# Side-chain swaps in a minibinder for N-acetyl-S-hydroxy-L-cysteine reductase

The target is N-acetyl-S-hydroxy-L-cysteine reductase from Bacillales.

Target sequence: MSDVVNIVVWSKKGCSYCEEVKNYLNEKGFPFQNIDVSEKEKLRDILQVKYGVRHVPVVEIGRGNQYQGITEIGIEHLDLALANHAQIKEAKR

Starting minibinder: SLKLFMRAIMEFAVENKDEFLKNANVLRPQSISFARQQVGEHSLPFKVFVRRYDRFLKVFLKNSNKSKKKLRKKVQKELKKFEVEFSKALAAQ

This is the structural model for those sequences.
């Protein structure tokens, strides 16, 4: 099982809040992969099936068999989720 | 549901081939994690999901340089196989 925290950011062009999220992750030193949903309804269908939302940004954080999606707007939600995953990583050392 | 999720992933792959290929290495573990959450890691439906997802990836990659129409046809065959096998696995529980 992987111990690496995986982060995926679902974003679109022209989304300043999406860029704020990416800048925050870069500042904290968390690598992430970006999925650009611009003009692609099928990608929004995936978000809707998984999380019940069609908006971006959505951040997925997880490792091994435990993932969560942060769909709420606000860096504070992301910060809390990252702190929780950091604690899980330290406990598994 | 996982049937709707698999359809969304496969349709995204056909319609947005380059973006799917760019993200395939991340999408796989996240899709498996979602399936685990939905049906349980030790369930027959989970085993079917993982096997059919990986066969879809193999078929997709083998046919990714063909026309969109031909690629869609190949991928639709895999989706139908998944839907039949997954439904049988659910009924067997």
């Amino acid at each position: 099982m992987s111990d690496v925290v995986n982060i995926v950011v679902w974003s679109k062009k022209g989304c300043s809040y999406c860029e704020e999220v990416k800048n925050y992750l870069n500042e904290k030193g968390f690598p992430f992969q970006n999925i650009d949903v611009s003009e692609k309804e099928k990608l929004r269908d995936i978000l809707q099936v998984k999380y019940g939302v069609r908006h971006v940004p959505v951040v997925e954080i997880g490792r091994g068999n435990q993932y969560q999606g942060i769909t709420e707007i606000g860096i504070e939600h992301l910060d809390l989720a990252l702190a929780n995953h950091a604690q899980i990583k330290e406990a598994k050392r | 549901s996982l049937k709707l999720f698999m359809r969304a992933i496969m349709e995204f792959a056909v319609e947005n081939k380059d973006e799917f290929l760019k993200n395939a290495n991340v999408l796989r573990p996240q899709s498996i994690s979602f399936a685990r959450q939905q049906v349980g890691e030790h369930s027959l439906p989970f085993k079917v999901f993982v096997r059919r997802y990986d066969r879809f990836l193999k078929v997709f990659l083998k046919n990714s340089n063909k026309s969109k129409k031909k690629l869609r046809k190949k991928v639709q065959k895999e989706l139908k196989k998944f839907e039949v096998e997954f439904s049988k696995a659910l009924a067997a529980q």

All structures and outcomes here are computed predictions rather than measurements, and real binding may differ.

## 1. Phe34 to Ile

Swapping Phe34 to Ile in the binder's second helix is likely, relative to the starting design, detrimental to binding. A flat aromatic ring gives way to a smaller, branched side chain, but neither design can be placed reliably on the target, so there are no contacts to explain the result. Phe34 stays.

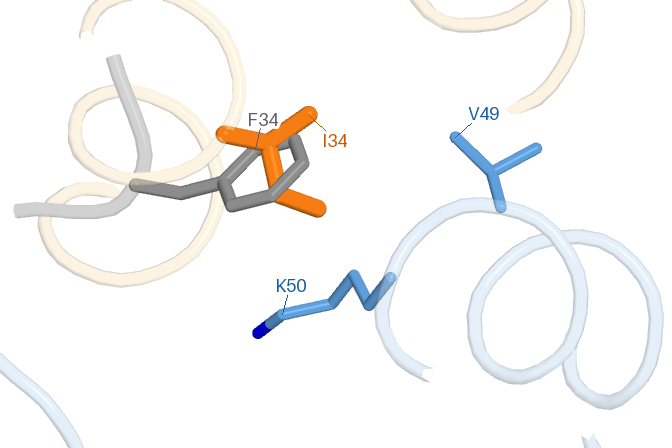
Phe34 to Ile, with the old side chain in gray, the new one in orange, and target residues Val49 and Lys50 in blue. Only one of the repeated predictions is pictured each time, with dashes for its possible hydrogen bonds; only those that persist from model to model count as bonds in the text.

## 2. Gln30 to Leu

Against the starting design, the Gln30 to Leu variant wins on predicted affinity by a wide margin. The binder now settles into a defined position. Leu30, on helix 2, rests against the target's Val8, Glu60 and Tyr67, and its backbone hydrogen bonds to target Lys50. That patch of strands probably suits a nonpolar side chain, which can be buried without the hydrogen-bond partners that glutamine needs. Leu30 is carried forward.

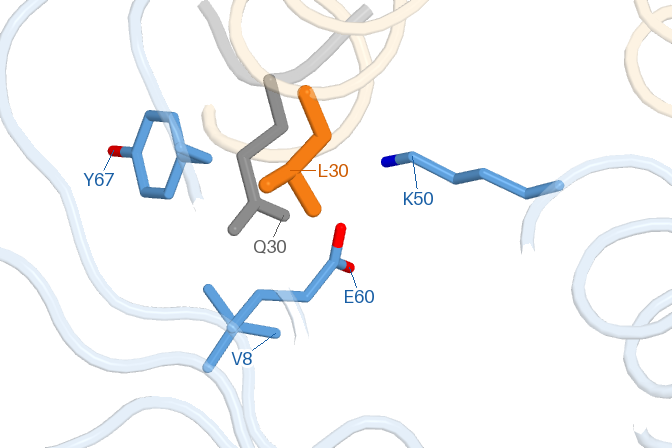
Gln30 to Leu among target residues Val8, Lys50, Glu60 and Tyr67.

## 3. Asn23 to Gln, Val26 to Glu, Phe34 to Asp

The predicted outcome of Asn23 to Gln, Val26 to Glu and Phe34 to Asp is a large loss of binding. In the best design so far, these helix 2 residues all meet the target: Asn23 hydrogen bonds to its Gln33, Val26 covers its Val8 and Gln33, and Phe34 lies on its Val49 and Lys50. The variant has no reliable placement. Putting two acids at hydrophobic contacts is a plausible cause, though no swap is isolated. None is kept.

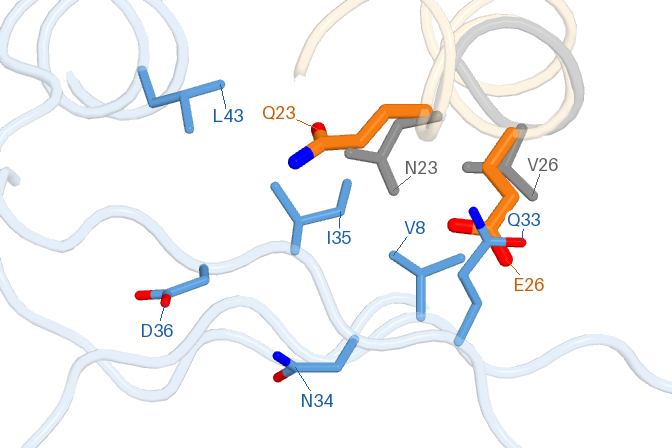
Asn23 to Gln and Val26 to Glu, overlaid on the earlier design's pose, near target Val8, Gln33 and Ile35.

## 4. Asn23 to Thr, Leu27 to Phe, Leu30 to Met

Together, Asn23 to Thr, Leu27 to Phe and Leu30 to Met are likely detrimental to binding, relative to the best design so far. On helix 2, Thr23 gives up the hydrogen bond to target Gln33, while Phe27 keeps leucine's contact with target Trp10 and adds Ile35 and Ile46. Met30 packs where leucine does but lacks the backbone bond to target Lys50, and binder Ala8 leaves target Asp45. The ring's extra reach apparently does not compensate, and the swaps are dropped.

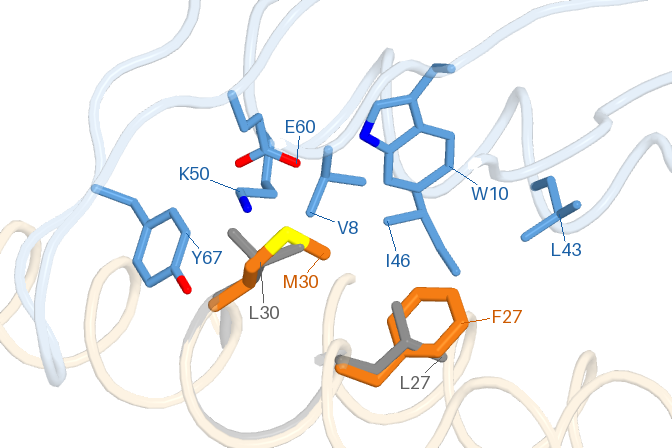
Leu30 to Met and Leu27 to Phe, with target residues including Val8, Trp10, Ile46 and Tyr67.

## 5. Asn16 to Glu, Val26 to His, Leu30 to Met

Against the best design so far, the variant with Asn16 to Glu, Val26 to His and Leu30 to Met loses on predicted affinity. Glu16, in the loop between the first two helices, still touches target Lys40, and His26 and Met30 keep their packing partners. The backbone bond to target Lys50 goes again, however, and binder Phe5, Phe12 and Glu19 lose target Ile46, Lys42 and Lys40, respectively. Binder Pro29 gains target Tyr67, but binder Glu11 approaches the target's similarly charged Asp45. This suggests a poorer seating of helix 1, and nothing is retained.

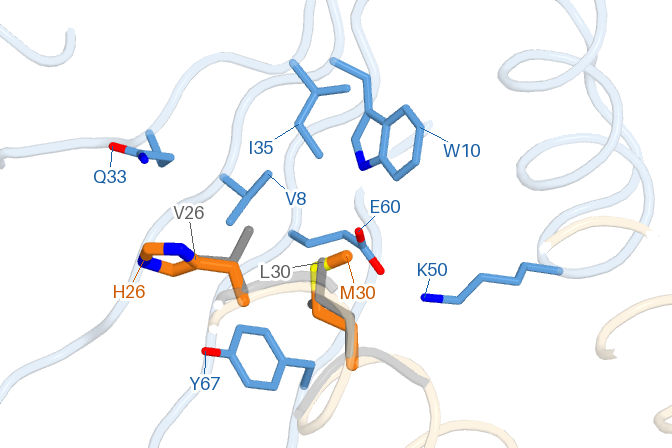
Leu30 to Met and Val26 to His beside target Val8, Gln33, Glu60 and Tyr67.

## 6. Phe5 to Tyr

The expected outcome of Phe5 to Tyr is a gain in binding. This helix 1 ring shifts from the target's Ile46 and Val49 to its Val49 and Lys50. Tyrosine may suit the spot because it keeps an aromatic face while offering a polar tip near lysine and solvent. Binder Leu30 loses its backbone bond to target Lys50, so that bond appears dispensable. Tyr5 is carried forward.

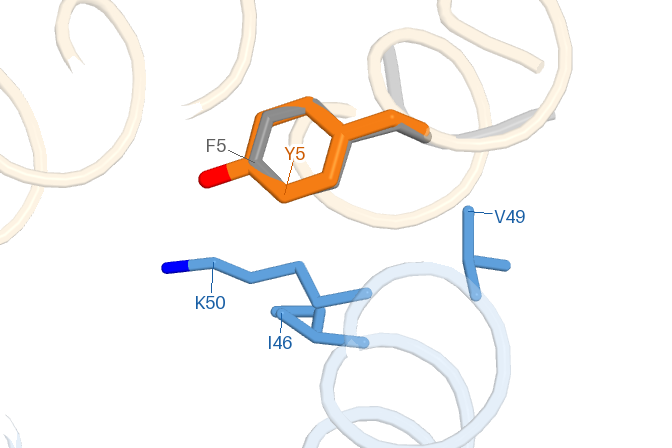
Phe5 to Tyr alongside target Ile46, Val49 and Lys50.

## 7. Ile9 to Phe, Val26 to Leu, Phe34 to Trp

Combining Ile9 to Phe, Val26 to Leu and Phe34 to Trp is likely very detrimental to binding, relative to the best design so far. On helix 1, Phe9 only grazes target Ile46, which isoleucine packs against. Leu26 keeps valine's partners, and Trp34 reaches target Val49 as well as Lys50. Meanwhile binder Leu4, Ala8 and Leu27 lose target Val49, Ile46 and Trp10, respectively. Three larger side chains may be propping the surfaces apart. All are dropped.

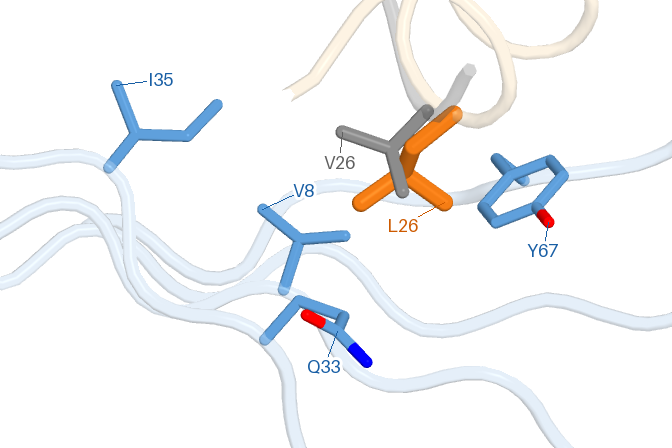
Val26 to Leu near target Val8, Gln33, Ile35 and Tyr67.

## 8. Ile9 to Met, Pro29 to Met, Arg36 to Gly

The variant with Ile9 to Met, Pro29 to Met and Arg36 to Gly loses to the best design so far on modelled affinity. Met9 holds on to target Ile46, and Met29 on helix 2 firms up proline's glancing contact with target Tyr67. Gly36 gives up arginine's packing against target Gln66 and may also loosen that helix. On helix 1, Tyr5 gains a target contact while Leu4, Phe12 and Glu15 lose packing. The causes cannot be separated, and the set is left behind.

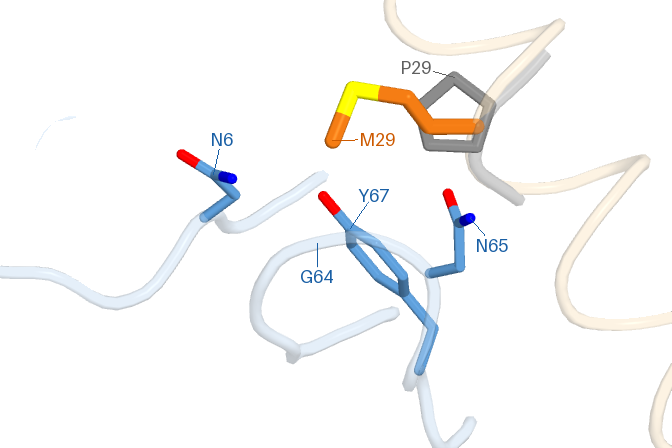
Pro29 to Met with target Asn6, Gly64, Asn65 and Tyr67.

## 9. Ala8 to Leu, Leu30 to Trp, Arg36 to His

The computed outcome of Ala8 to Leu, Leu30 to Trp and Arg36 to His is a steep loss of binding. Beforehand, Ala8 on helix 1 touches target Ile46, Leu30 sits on the target's Val8, Glu60 and Tyr67, and Arg36 meets target Gln66. Afterward the binder has no dependable position. My suspicion is that tryptophan is too large for leucine's site, but three simultaneous swaps cannot establish that. The best design so far is unchanged.

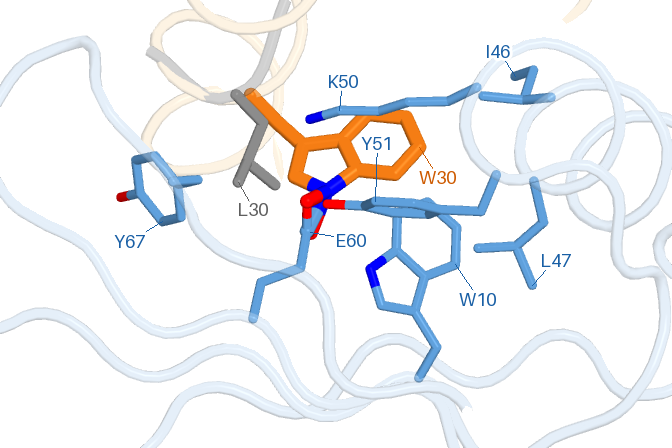
Leu30 to Trp amid target residues including Trp10, Lys50, Glu60 and Tyr67.

## 10. Ala8 to Gly, Leu27 to Phe, Phe34 to Ile

Relative to the best design so far, Ala8 to Gly, Leu27 to Phe and Phe34 to Ile are together likely to harm binding severely. The original residues rest on the target's Ile46, Trp10 and Lys50, respectively, whereas the variant cannot be placed with confidence. Ile34 is already unfavorable alone in design 1, and glycine may destabilize helix 1, so several costs could be adding up. None of these swaps is kept.

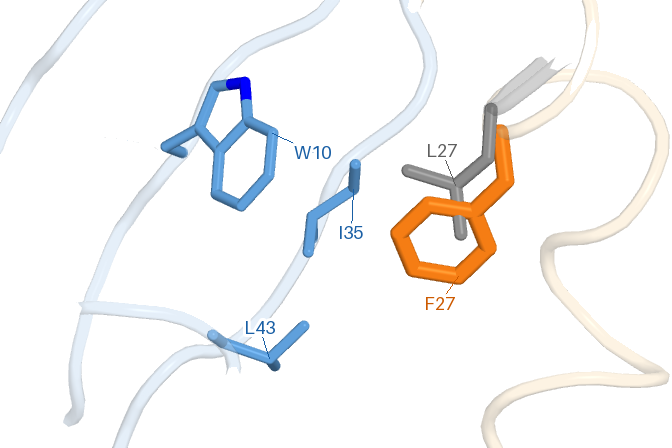
Leu27 to Phe beside target Trp10, Ile35 and Leu43.

## 11. Ala8 to Leu, Ile9 to Val, Phe12 to Tyr

Against the best design so far, the variant with Ala8 to Leu, Ile9 to Val and Phe12 to Tyr wins on predicted affinity. Leu8 extends beyond target Ile46 to Lys42 and Asp45. Its helix 1 neighbors do less: Val9 just brushes target Ile46, and Tyr12 keeps target Leu43 but releases Lys42 and Ile46. Binder Glu15 and Glu19 form salt bridges with target Lys42 and Lys40, respectively, although binder Leu27 leaves target Trp10. Redistributing bulk along the helix may let those charges pair. All three swaps go forward.

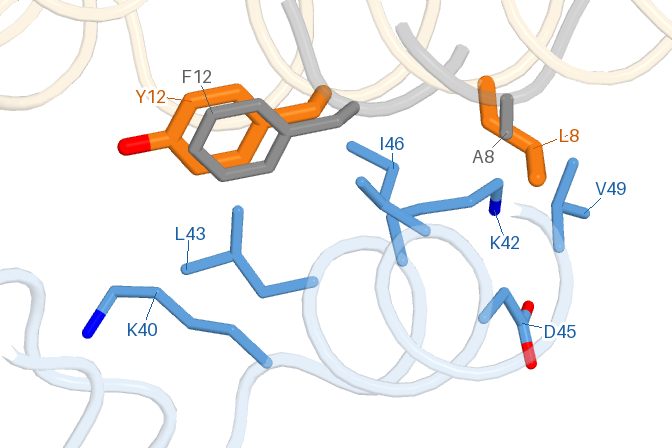
Ala8 to Leu and Phe12 to Tyr facing target Lys42, Leu43, Asp45 and Ile46.

## 12. Leu8 to Asn, Val26 to His, Ser33 to Asn

The predicted outcome of Leu8 to Asn, Val26 to His and Ser33 to Asn is a large loss of binding. Asn8 no longer reaches target Asp45, while His26 keeps valine's partners. On helix 2, Asn33 still touches target Tyr67 but loses serine's hydrogen bond to that residue's backbone and its contact with target Gln66. The binder's Glu15 salt bridge and Asn23 hydrogen bond also disappear. The damage seems spread over both helices, and the swaps are discarded.

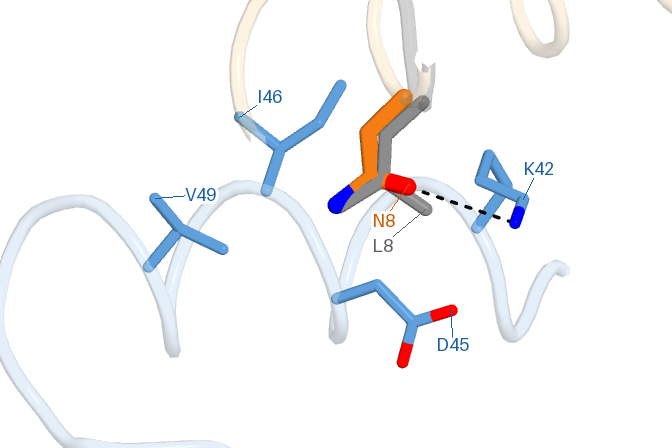
Leu8 to Asn with target Lys42, Asp45, Ile46 and Val49.

## 13. Asn16 to His

Asn16 to His is likely neutral for binding, relative to the best design so far. Either loop residue lies against target Lys40, and the only addition is packing between binder Glu15 and target Lys42. Histidine appears to do much the same job here, so Asn16 stays.

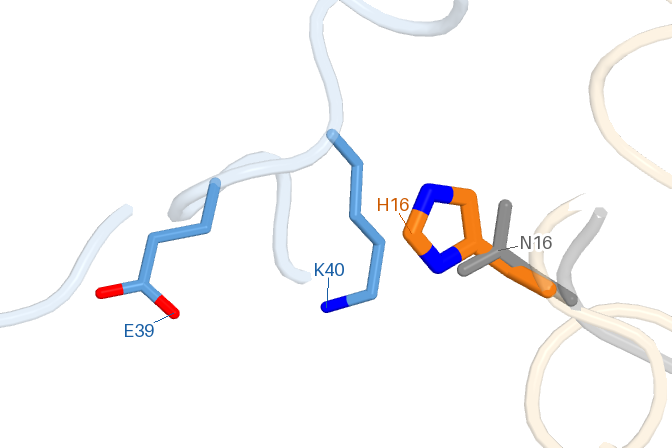
Asn16 to His next to target Glu39 and Lys40.

## 14. Tyr12 to Ala

Against the best design so far, the Tyr12 to Ala variant roughly ties on computed affinity. Alanine keeps target Leu43 and adds Lys42, so the ring seems unnecessary. Binder Tyr5 and Leu8 gain target Val49 and binder Val9 gains target Ile46, but Leu8 leaves the target's Lys42 and Ile46, and the binder's Glu15 salt bridge breaks. These changes plausibly cancel, and Tyr12 stays.

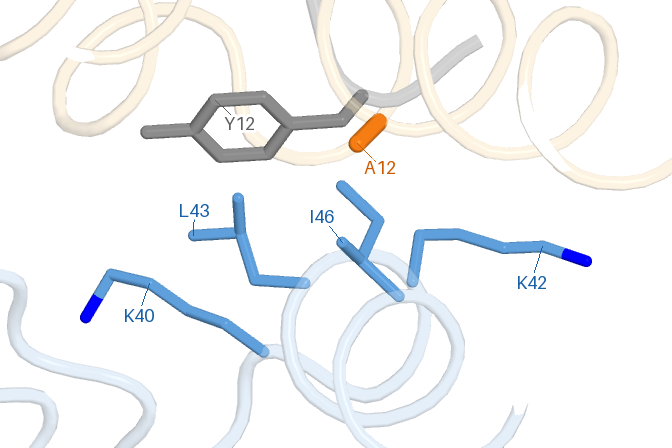
Tyr12 to Ala near target Lys40, Lys42, Leu43 and Ile46.

## 15. Tyr5 to Phe, Ile32 to Leu, Ser33 to Tyr

The expected outcome of Tyr5 to Phe, Ile32 to Leu and Ser33 to Tyr is a sharp loss of binding. Phe5 adds target Val49 but reverses the favorable swap of design 6. On helix 2, Leu32 loses isoleucine's contact with target Asn65, and Tyr33 keeps the bond to the target's Tyr67 backbone but leaves its Gln66. Binder Glu15, Glu19 and Lys22 lose interactions too. A ring in serine's place may crowd the target strand. Nothing is carried forward.

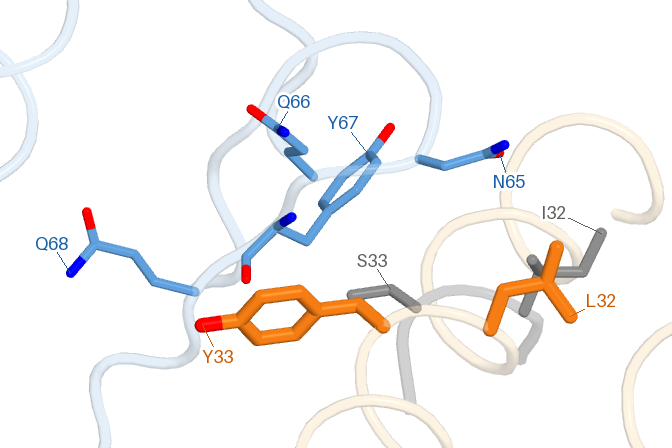
Ser33 to Tyr and Ile32 to Leu along target Asn65, Gln66, Tyr67 and Gln68.

## 16. Leu8 to Lys, Tyr12 to Ala, Asn16 to His

Together, Leu8 to Lys, Tyr12 to Ala and Asn16 to His are likely beneficial for binding, relative to the best design so far. Lys8 trades leucine's broader packing for a salt bridge with target Asp45. Ala12 touches target Lys42 and Leu43, and His16 now reaches both, beyond Lys40, and hydrogen bonds to the Lys42 backbone. The gain comes despite binder Glu15 and Glu19 losing their salt bridges. Since Ala12 and His16 are each about neutral alone, either Lys8 or cooperation among the swaps is probably responsible. All three are kept.

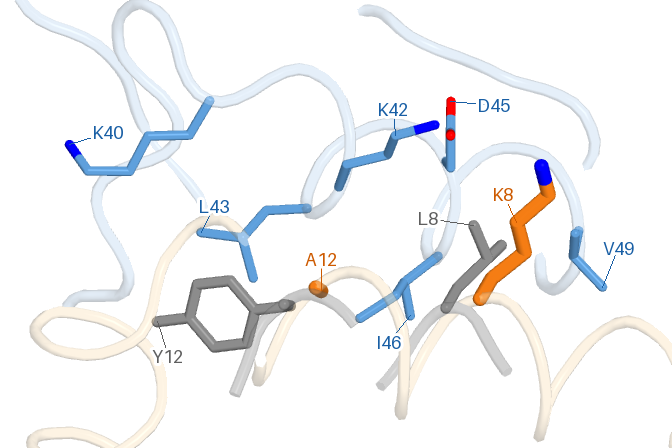
Leu8 to Lys and Tyr12 to Ala opposite target Lys42, Leu43, Asp45 and Ile46.

## 17. Lys22 to Ala

Against the best design so far, the Lys22 to Ala variant essentially ties on predicted affinity. This helix 2 lysine hardly meets target Gln33. Alanine hydrogen bonds to it through the binder's backbone, and binder Ala12 gains target Ile46. The lysine side chain seems to contribute little, but removing it brings no clear advantage, so it stays.

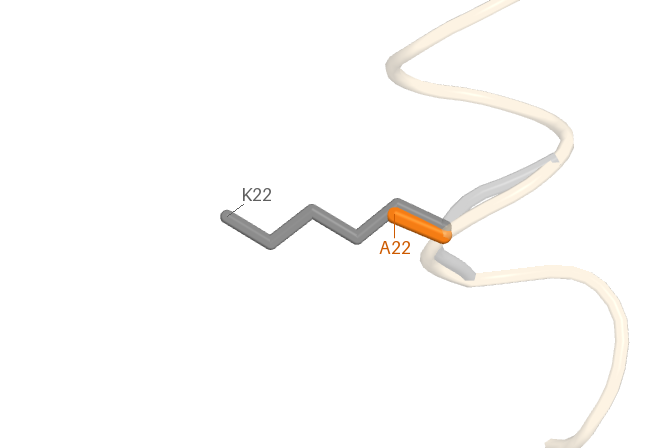
Lys22 to Ala, with no target residue near enough to be shown.

## What this target wants from a binder

Design 16 is the best overall, with far better predicted binding than the start. It carries Phe5 to Tyr, Ala8 to Lys, Ile9 to Val, Phe12 to Ala, Asn16 to His and Gln30 to Leu.

Its sequence is: SLKLYMRKVMEAAVEHKDEFLKNANVLRPLSISFARQQVGEHSLPFKVFVRRYDRFLKVFLKNSNKSKKKLRKKVQKELKKFEVEFSKALAAQ

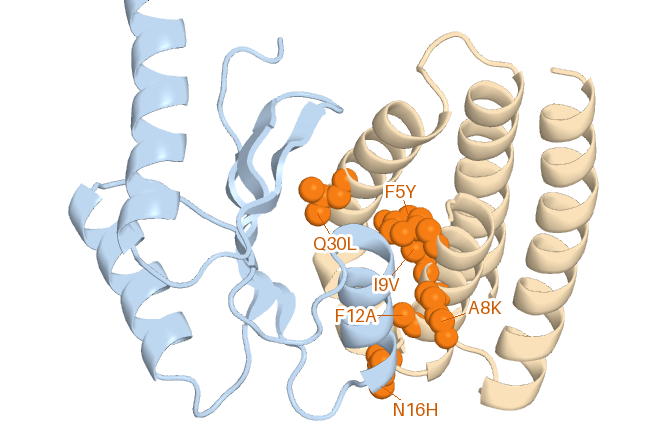
The whole final complex, with the target pale blue, the binder pale orange, and side chains that differ from the start as orange spheres.

The predictions favor medium-sized hydrophobic side chains where binder helix 2 crosses the target's strands. Leu30, against target Val8, Glu60 and Tyr67, has the strongest support from a single swap. Val26 and Leu27 extend that surface over the target's Val8, Trp10 and Ile35, and Phe34 covers its Lys50. Small polar residues flank this core, with Asn23 bonding to target Gln33 and Ser33 to the target backbone at Asn65 and Tyr67.

Along the target's helix, the predictions favor binder Tyr5 over phenylalanine beside target Ile46, Val49 and Lys50. They also favor, as a group, Lys8 paired with target Asp45, compact residues at binder positions 9 and 12, and His16 reaching the backbone of target Lys42.

They disfavor acids on the binder's hydrophobic face, glycine in its helices, and extra bulk at positions 26, 27, 30, 33 and 34. Those warnings come from combined swaps, so they apply more firmly to the pattern than to any one residue.